Scientist: The surface this binder covers is a patch of helices and a connecting loop on an orphan protein from Vibrionaceae. The binder is a 91-residue minibinder.

The target sequence is: MAMNKYKIFFVLLFIAGNVQAKEDKAAYQDCILQYVTGTEDPSAASMLTHACNQLYVDNFMLSEKDANYNQCLLDYLPDSKNRAVSMKVKQTCNEKHRSFFN

The starting binder is: MIEELKEKVKNAKPEELQAPPDPDYPPGVDMSKGDMARAIVRGIGGETEEEKKILFESIIEAAEESGMTIAEIKENPEKFRDKLIEVLEKK

Colleague: Every structure and binding outcome here is computed, with no experimental measurement behind it. Each substitution is made in the binder and judged against the incumbent, the best design so far.

Scientist: R38, on binder helix 2, hydrogen-bonds to target Q54 and the backbone of D58 and F60, and lies against F60, M61 and L62. Does R38Y make a weaker binder?

Colleague: Yes, a far weaker one is predicted, with no reliable placement on the target. Tyrosine probably cannot reproduce arginine's reach and spread of hydrogen bonds.

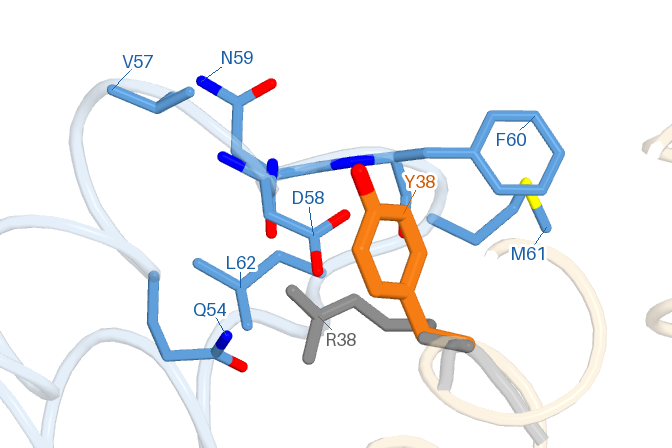
R38Y laid onto the earlier pose near target Q54, D58 and F60, with the old side chain gray, the new one orange and target residues blue. Dashes in these pictures mark polar contacts in a single prediction; a bond that most other predictions lack is treated as absent in the text.

Scientist: S32, in the binder's loop, hydrogen-bonds to target D66. Will S32D engage the target more strongly?

Colleague: No, much less strongly in the prediction, which finds no convincing bound arrangement. The likely trouble is that a hydrogen-bond donor becomes a negative charge facing another.

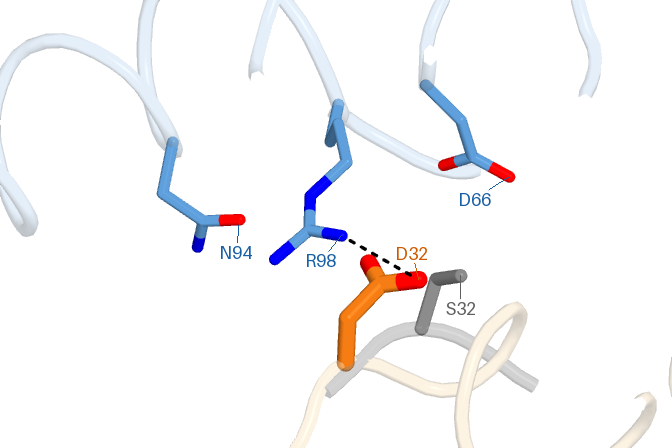
S32D beside target D66, N94 and R98.

Scientist: What would you anticipate from S32N, replacing that same partner of target D66?

Colleague: A predicted decline, and an uncertain pose. Asparagine is neutral, which may explain the milder loss, but serine's short hydroxyl seems to fit better than either replacement.

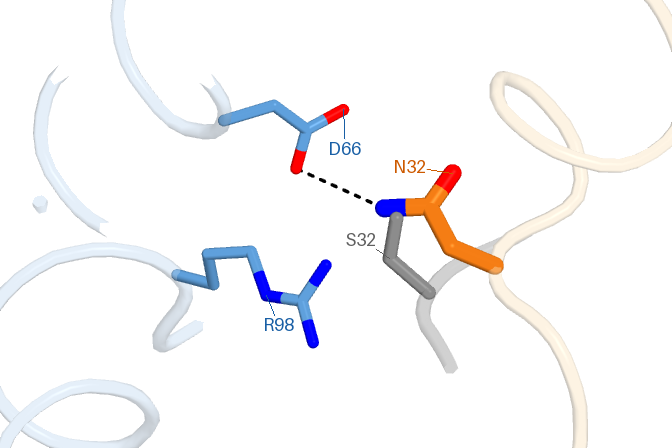
S32N beside target D66 and R98.

Scientist: Back at binder R38, which spans target Q54 and the loop from D58 to L62, does R38Q lose or gain affinity?

Colleague: It loses a great deal of predicted affinity, and its contacts cannot be trusted. Glutamine can donate hydrogen bonds, so arginine's length or charge probably matters too.

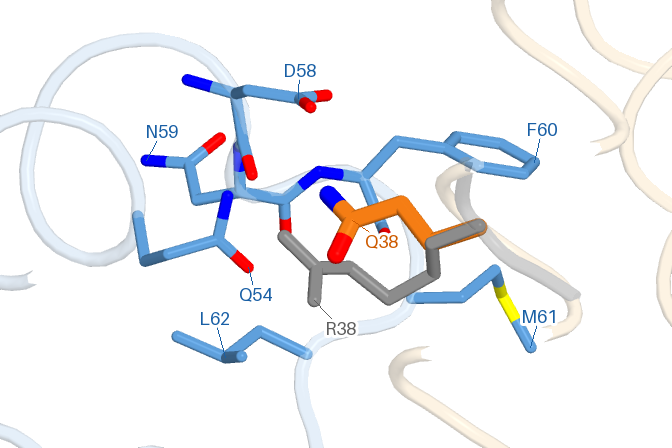
R38Q laid onto the earlier pose near target Q54, D58, F60 and L62.

Scientist: D35, on binder helix 2, forms a salt bridge with target R98 but sits near the negative D66. Does D35K hurt binding?

Colleague: Yes, modelled binding suffers badly, and no dependable complex emerges. Lysine might suit target D66, but trading attraction to R98 for repulsion plausibly costs more.

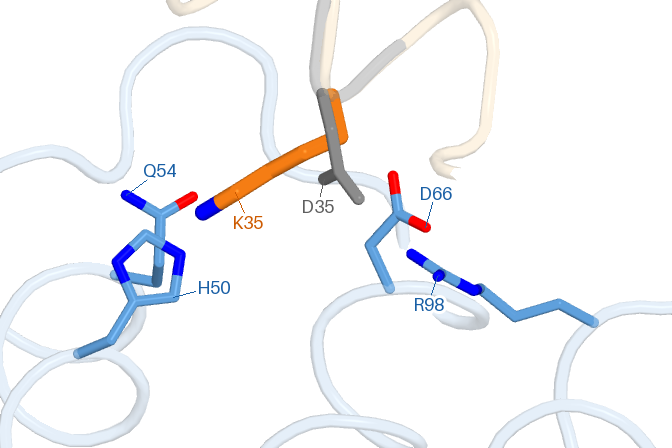
D35K laid onto the earlier pose near target Q54, D66 and R98.

Scientist: G28, in the binder's loop, has no steady target contact. Does G28E compromise recognition?

Colleague: No, predicted recognition improves, making this the incumbent. E28 forms a salt bridge with target R83, hydrogen-bonds to S43, rests against M47 and M87, and makes a backbone hydrogen bond with K90. Reaching this extra patch probably explains the gain. Binder R38 also acquires a salt bridge to target D66, while giving up its bond to the F60 backbone and its contact with M61.

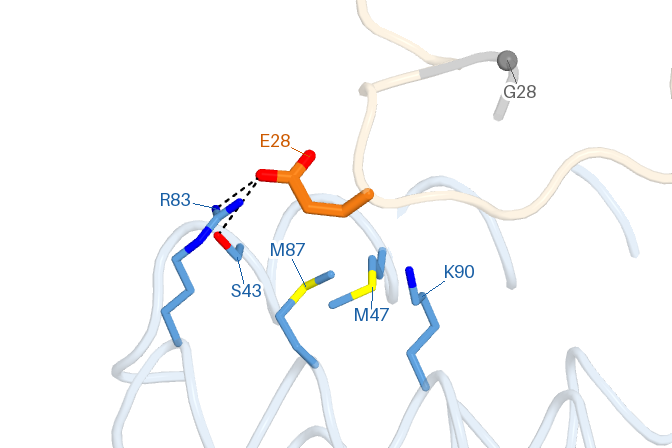
G28E near target S43, M47, R83, M87 and K90, with the old binder laid onto the new pose.

Scientist: Binder P14 is another loop residue without a lasting target contact. Does P14K weaken binding?

Colleague: It is predicted to be about equivalent. Lysine finds no steady partner either, presumably being too far away. Binder D30 loses contact with target N94 at no evident cost, and the incumbent keeps P14.

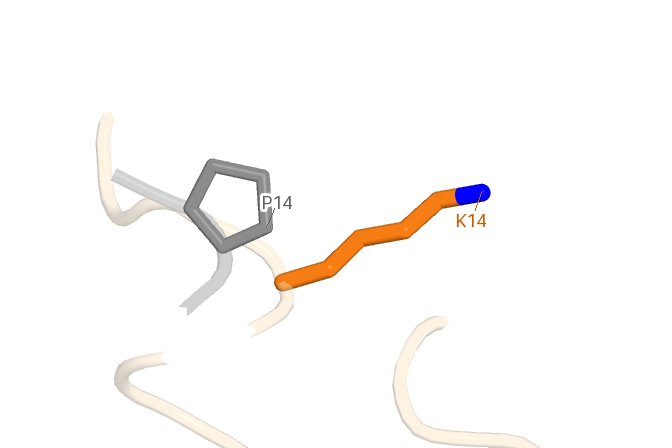
P14K, with no target residue close enough to draw.

Scientist: Binder V29, in the loop, touches target H50, and binder K52, on helix 3, touches target F60. Will V29Y with K52R engage more strongly?

Colleague: Yes, more strongly by prediction, and both join G28E in the incumbent. Y29 lies against target H50, Y69 and L73 and hydrogen-bonds to N70, while R52 stays on target F60. Binder D30 adds a backbone hydrogen bond with target Y69. The ring may fill space that valine leaves open, though neither substitution is tested alone.

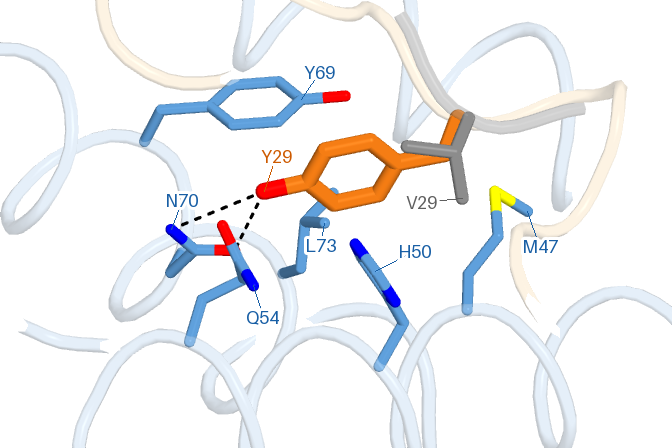
V29Y among target H50, Y69, N70 and L73.

Scientist: With binder Y29 in that site, and E49 on helix 3 just grazing target F60, what do you expect from Y29R plus E49I?

Colleague: A steep decline in computed binding. R29 holds no steady contact, I49 still only grazes target F60, and binder E28 loses its bond to target S43 and its packing against M47 and R83. Losing the ring is a plausible cause, but the two effects are not separated.

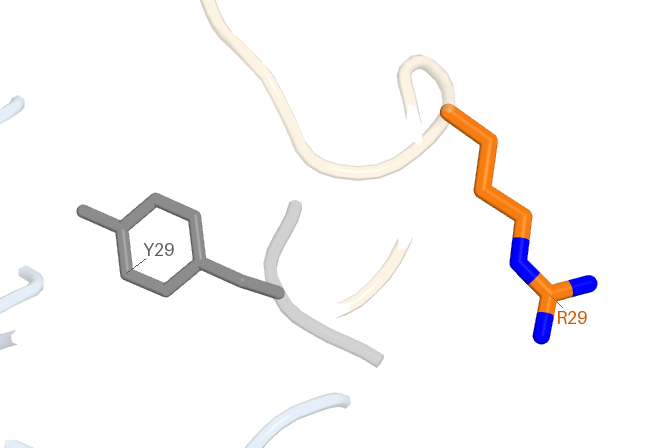
Y29R, with the old binder laid onto the new pose and no target residue close enough to draw.

Scientist: Binder E28 pairs with target R83 and contacts S43, M47, M87 and K90, while binder S32 bonds to target D66. Does E28L with S32Y gain or lose affinity?

Colleague: Predicted affinity falls sharply, leaving no credible pose. Leucine cannot form the salt bridge, and tyrosine may crowd serine's site. Either could be responsible.

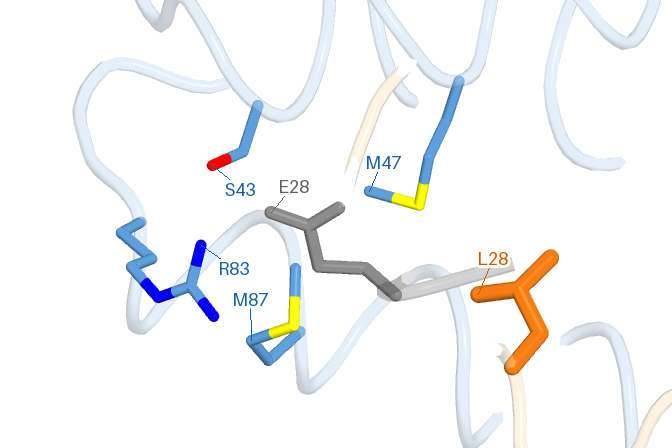
E28L laid onto the earlier pose near target S43, M47, R83 and M87.

Scientist: Y29T replaces the binder ring that meets target H50, Y69, N70 and L73. Before I order it, does it hurt?

Colleague: Yes, binding is expected to suffer greatly. T29 only brushes target M47, Y69 and K90. Binder P26 leaves target H50, and binder E28 leaves target S43 and M47, suggesting that the ring helps seat the surrounding loop.

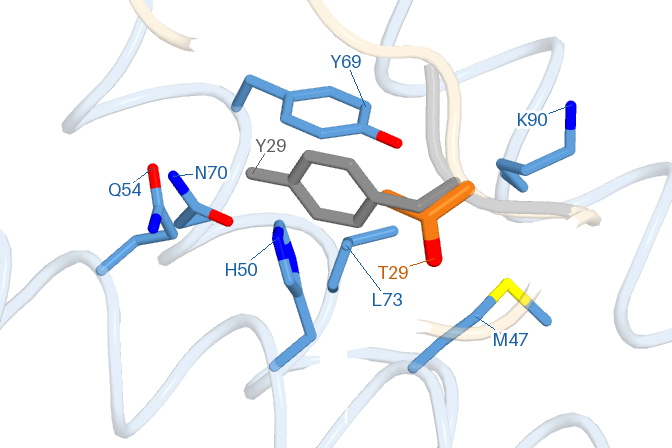
Y29T near target M47, H50, Y69 and K90.

Scientist: D30, in the binder's loop, has a salt bridge to target K90, contact with N94, and hydrogen bonds with Y69 and R98. Does D30M compromise recognition?

Colleague: Yes, severely, in the prediction. M30 retains backbone hydrogen bonds with target Y69 and R98 and still touches K90 and N94, but the salt bridge and side-chain bond to Y69 disappear. Binder R38 and R42 also lose packing against target N59 and D58, respectively. Hydrophobic contact apparently cannot replace the carboxylate.

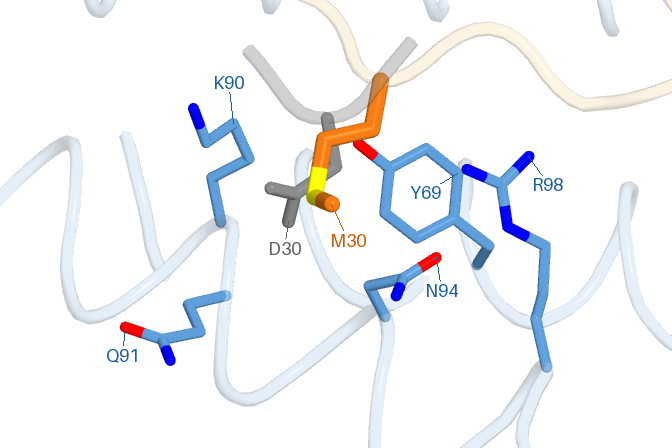
D30M beside target Y69, K90, N94 and R98.

Scientist: Does Y29D, removing the ring from target H50, Y69, N70 and L73, make a weaker binder?

Colleague: Yes, it is modelled as weaker. D29 merely skims target K90, and binder P26 and E28 again lose their hold on target H50, S43 and M47. Aspartate probably cannot fill the ring's space. The contacts do not clearly explain why it costs less than threonine.

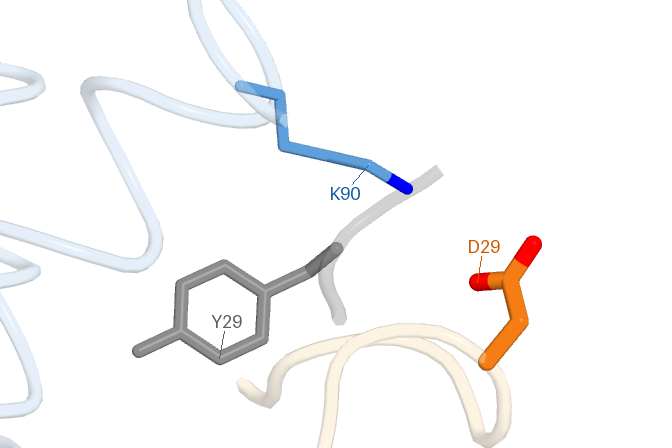
Y29D near target K90, with the old binder laid onto the new pose.

Scientist: Will D30Y, replacing the acid that meets target Y69, K90, N94 and R98, strengthen engagement?

Colleague: No, predicted engagement is much weaker. Y30 touches target K90 and keeps the backbone bond with R98, but the pose shifts, and binder P26 and E28 shed contacts. As with methionine, the missing negative charge is a likely cause.

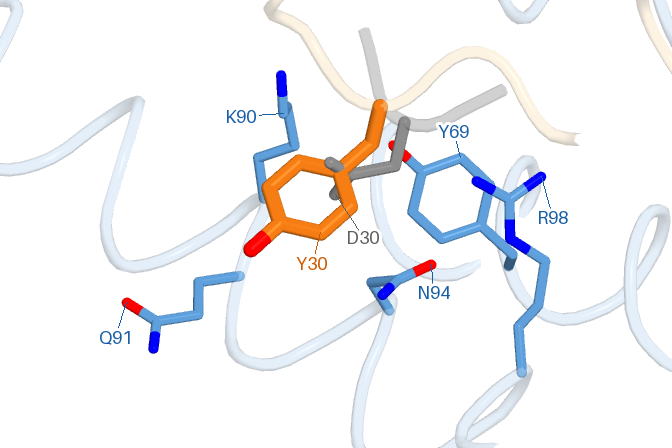
D30Y beside target Y69, K90, N94 and R98.

Scientist: Binder D35 still pairs with target R98, close to D66. What would you anticipate from D35W?

Colleague: A large predicted decline, with no trustworthy docking. Both lysine and tryptophan remove the salt bridge and add bulk, so a small acid seems preferable despite the like charge nearby.

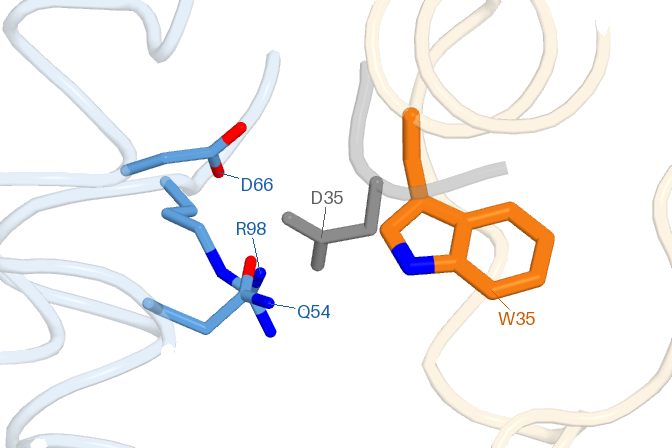
D35W near target Q54, D66 and R98.

Scientist: Binder Y25, in the loop, rests on target H50, while binder R38 holds target Q54, D66 and the loop between them. Does Y25D with R38Y lose or gain affinity?

Colleague: It loses heavily in computed affinity, and the binder sits differently. D25 forms a salt bridge with target K90, while Y38 hydrogen-bonds to target D66 and touches R98 and F100. R38Y alone damages the starting design, so it probably contributes here. New contacts need not mean a better interface.

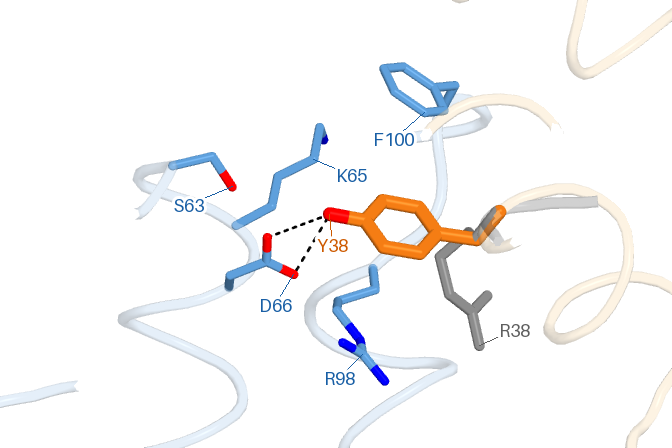
R38Y near target D66, R98 and F100, with the old binder laid onto the new pose.

Scientist: Binder S32 bonds to target D66, and F56, on binder helix 3, lies against target M61. Does S32K with F56I hurt binding?

Colleague: Yes, predicted binding suffers greatly, and the placement is unresolved. Lysine may be too long despite its complementary charge, and isoleucine may cover target M61 poorly. The pair leaves the blame undecided.

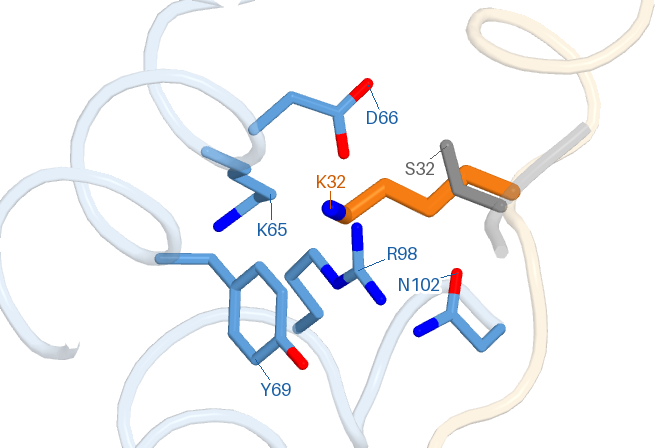
S32K laid onto the earlier pose near target K65, D66, Y69 and R98.

Scientist: In the binder's loop, P26 touches target S46 and H50, and Y29 meets target H50, Y69, N70 and L73. Does P26Q with Y29N compromise recognition?

Colleague: Yes, modelled recognition is badly compromised. Neither new residue keeps a steady contact, the pose shifts, and binder E28 loses contacts too. That fits the other replacements of Y29, although losing proline's rigidity could also matter.

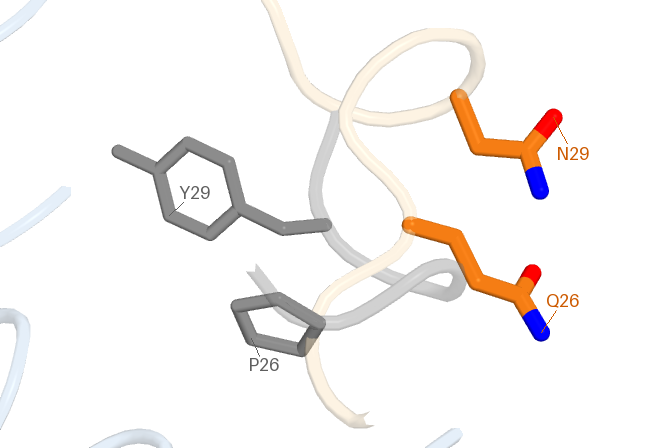
P26Q and Y29N, with the old binder laid onto the new pose and no target residue close enough to draw.

Scientist: Does Y25L, replacing the binder ring that rests on target H50, make a weaker binder?

Colleague: It is predicted to be stronger, in fact, and becomes the incumbent. L25 touches both M47 and H50 on the target. Binder D24 gains a backbone hydrogen bond with target S46, binder P26 trades target H50 for M87, and binder Y29 reaches target M47, although binder E28 lets go of target S43 and M47. Leucine may let the loop settle better around the methionines.

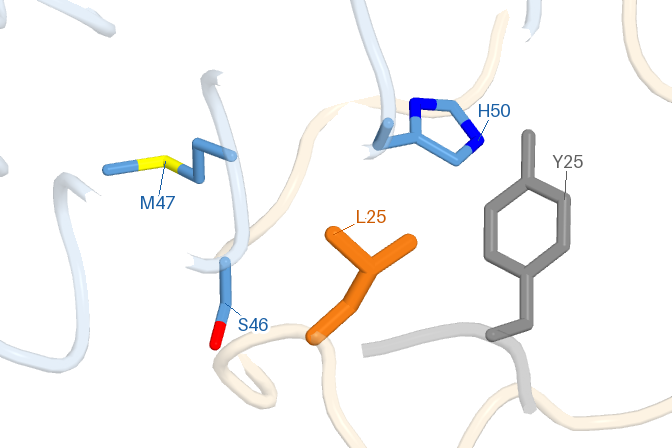
Y25L near target S46, M47 and H50, with the old binder laid onto the new pose.

Scientist: Which design is best overall?

Colleague: That one, carrying Y25L, G28E, V29Y and K52R. Its predicted binding is far better than the starting design's, and its interface is modelled with confidence.

Its sequence is: MIEELKEKVKNAKPEELQAPPDPDLPPEYDMSKGDMARAIVRGIGGETEEERKILFESIIEAAEESGMTIAEIKENPEKFRDKLIEVLEKK

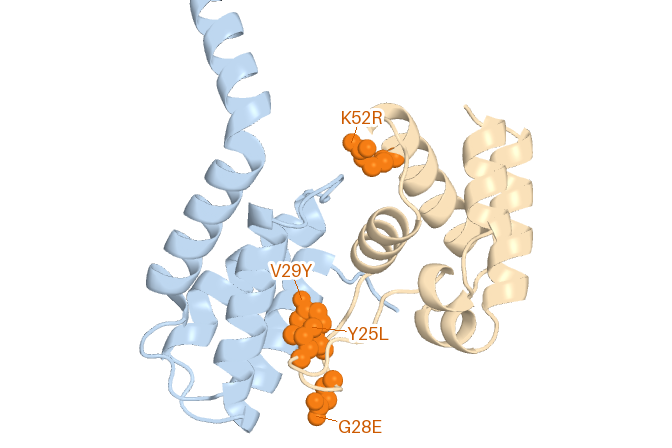
The final complex, with the target pale blue, the binder pale orange and side chains that differ from the start as orange spheres.

Scientist: What does this target want from a binder?

Colleague: The predictions favor a binder loop with leucine at 25 and tyrosine at 29 against target M47 and H50, and acids at 28 and 30 facing target R83 and K90. They also favor a small serine at 32 for target D66, aspartate at 35 for target R98, and arginine at 38 for target Q54, D66 and the intervening loop. Binder R42 pairs with target D58, and binder R52, K53 and F56 cover target F60 and M61, though none of these is tested alone.

They disfavor removing the acid at binder position 30 or 35, enlarging S32, replacing R38, or exchanging Y29 for a small polar residue. Preserving those polar anchors while fitting the loop around target M47 and M87 gives the best predicted binding.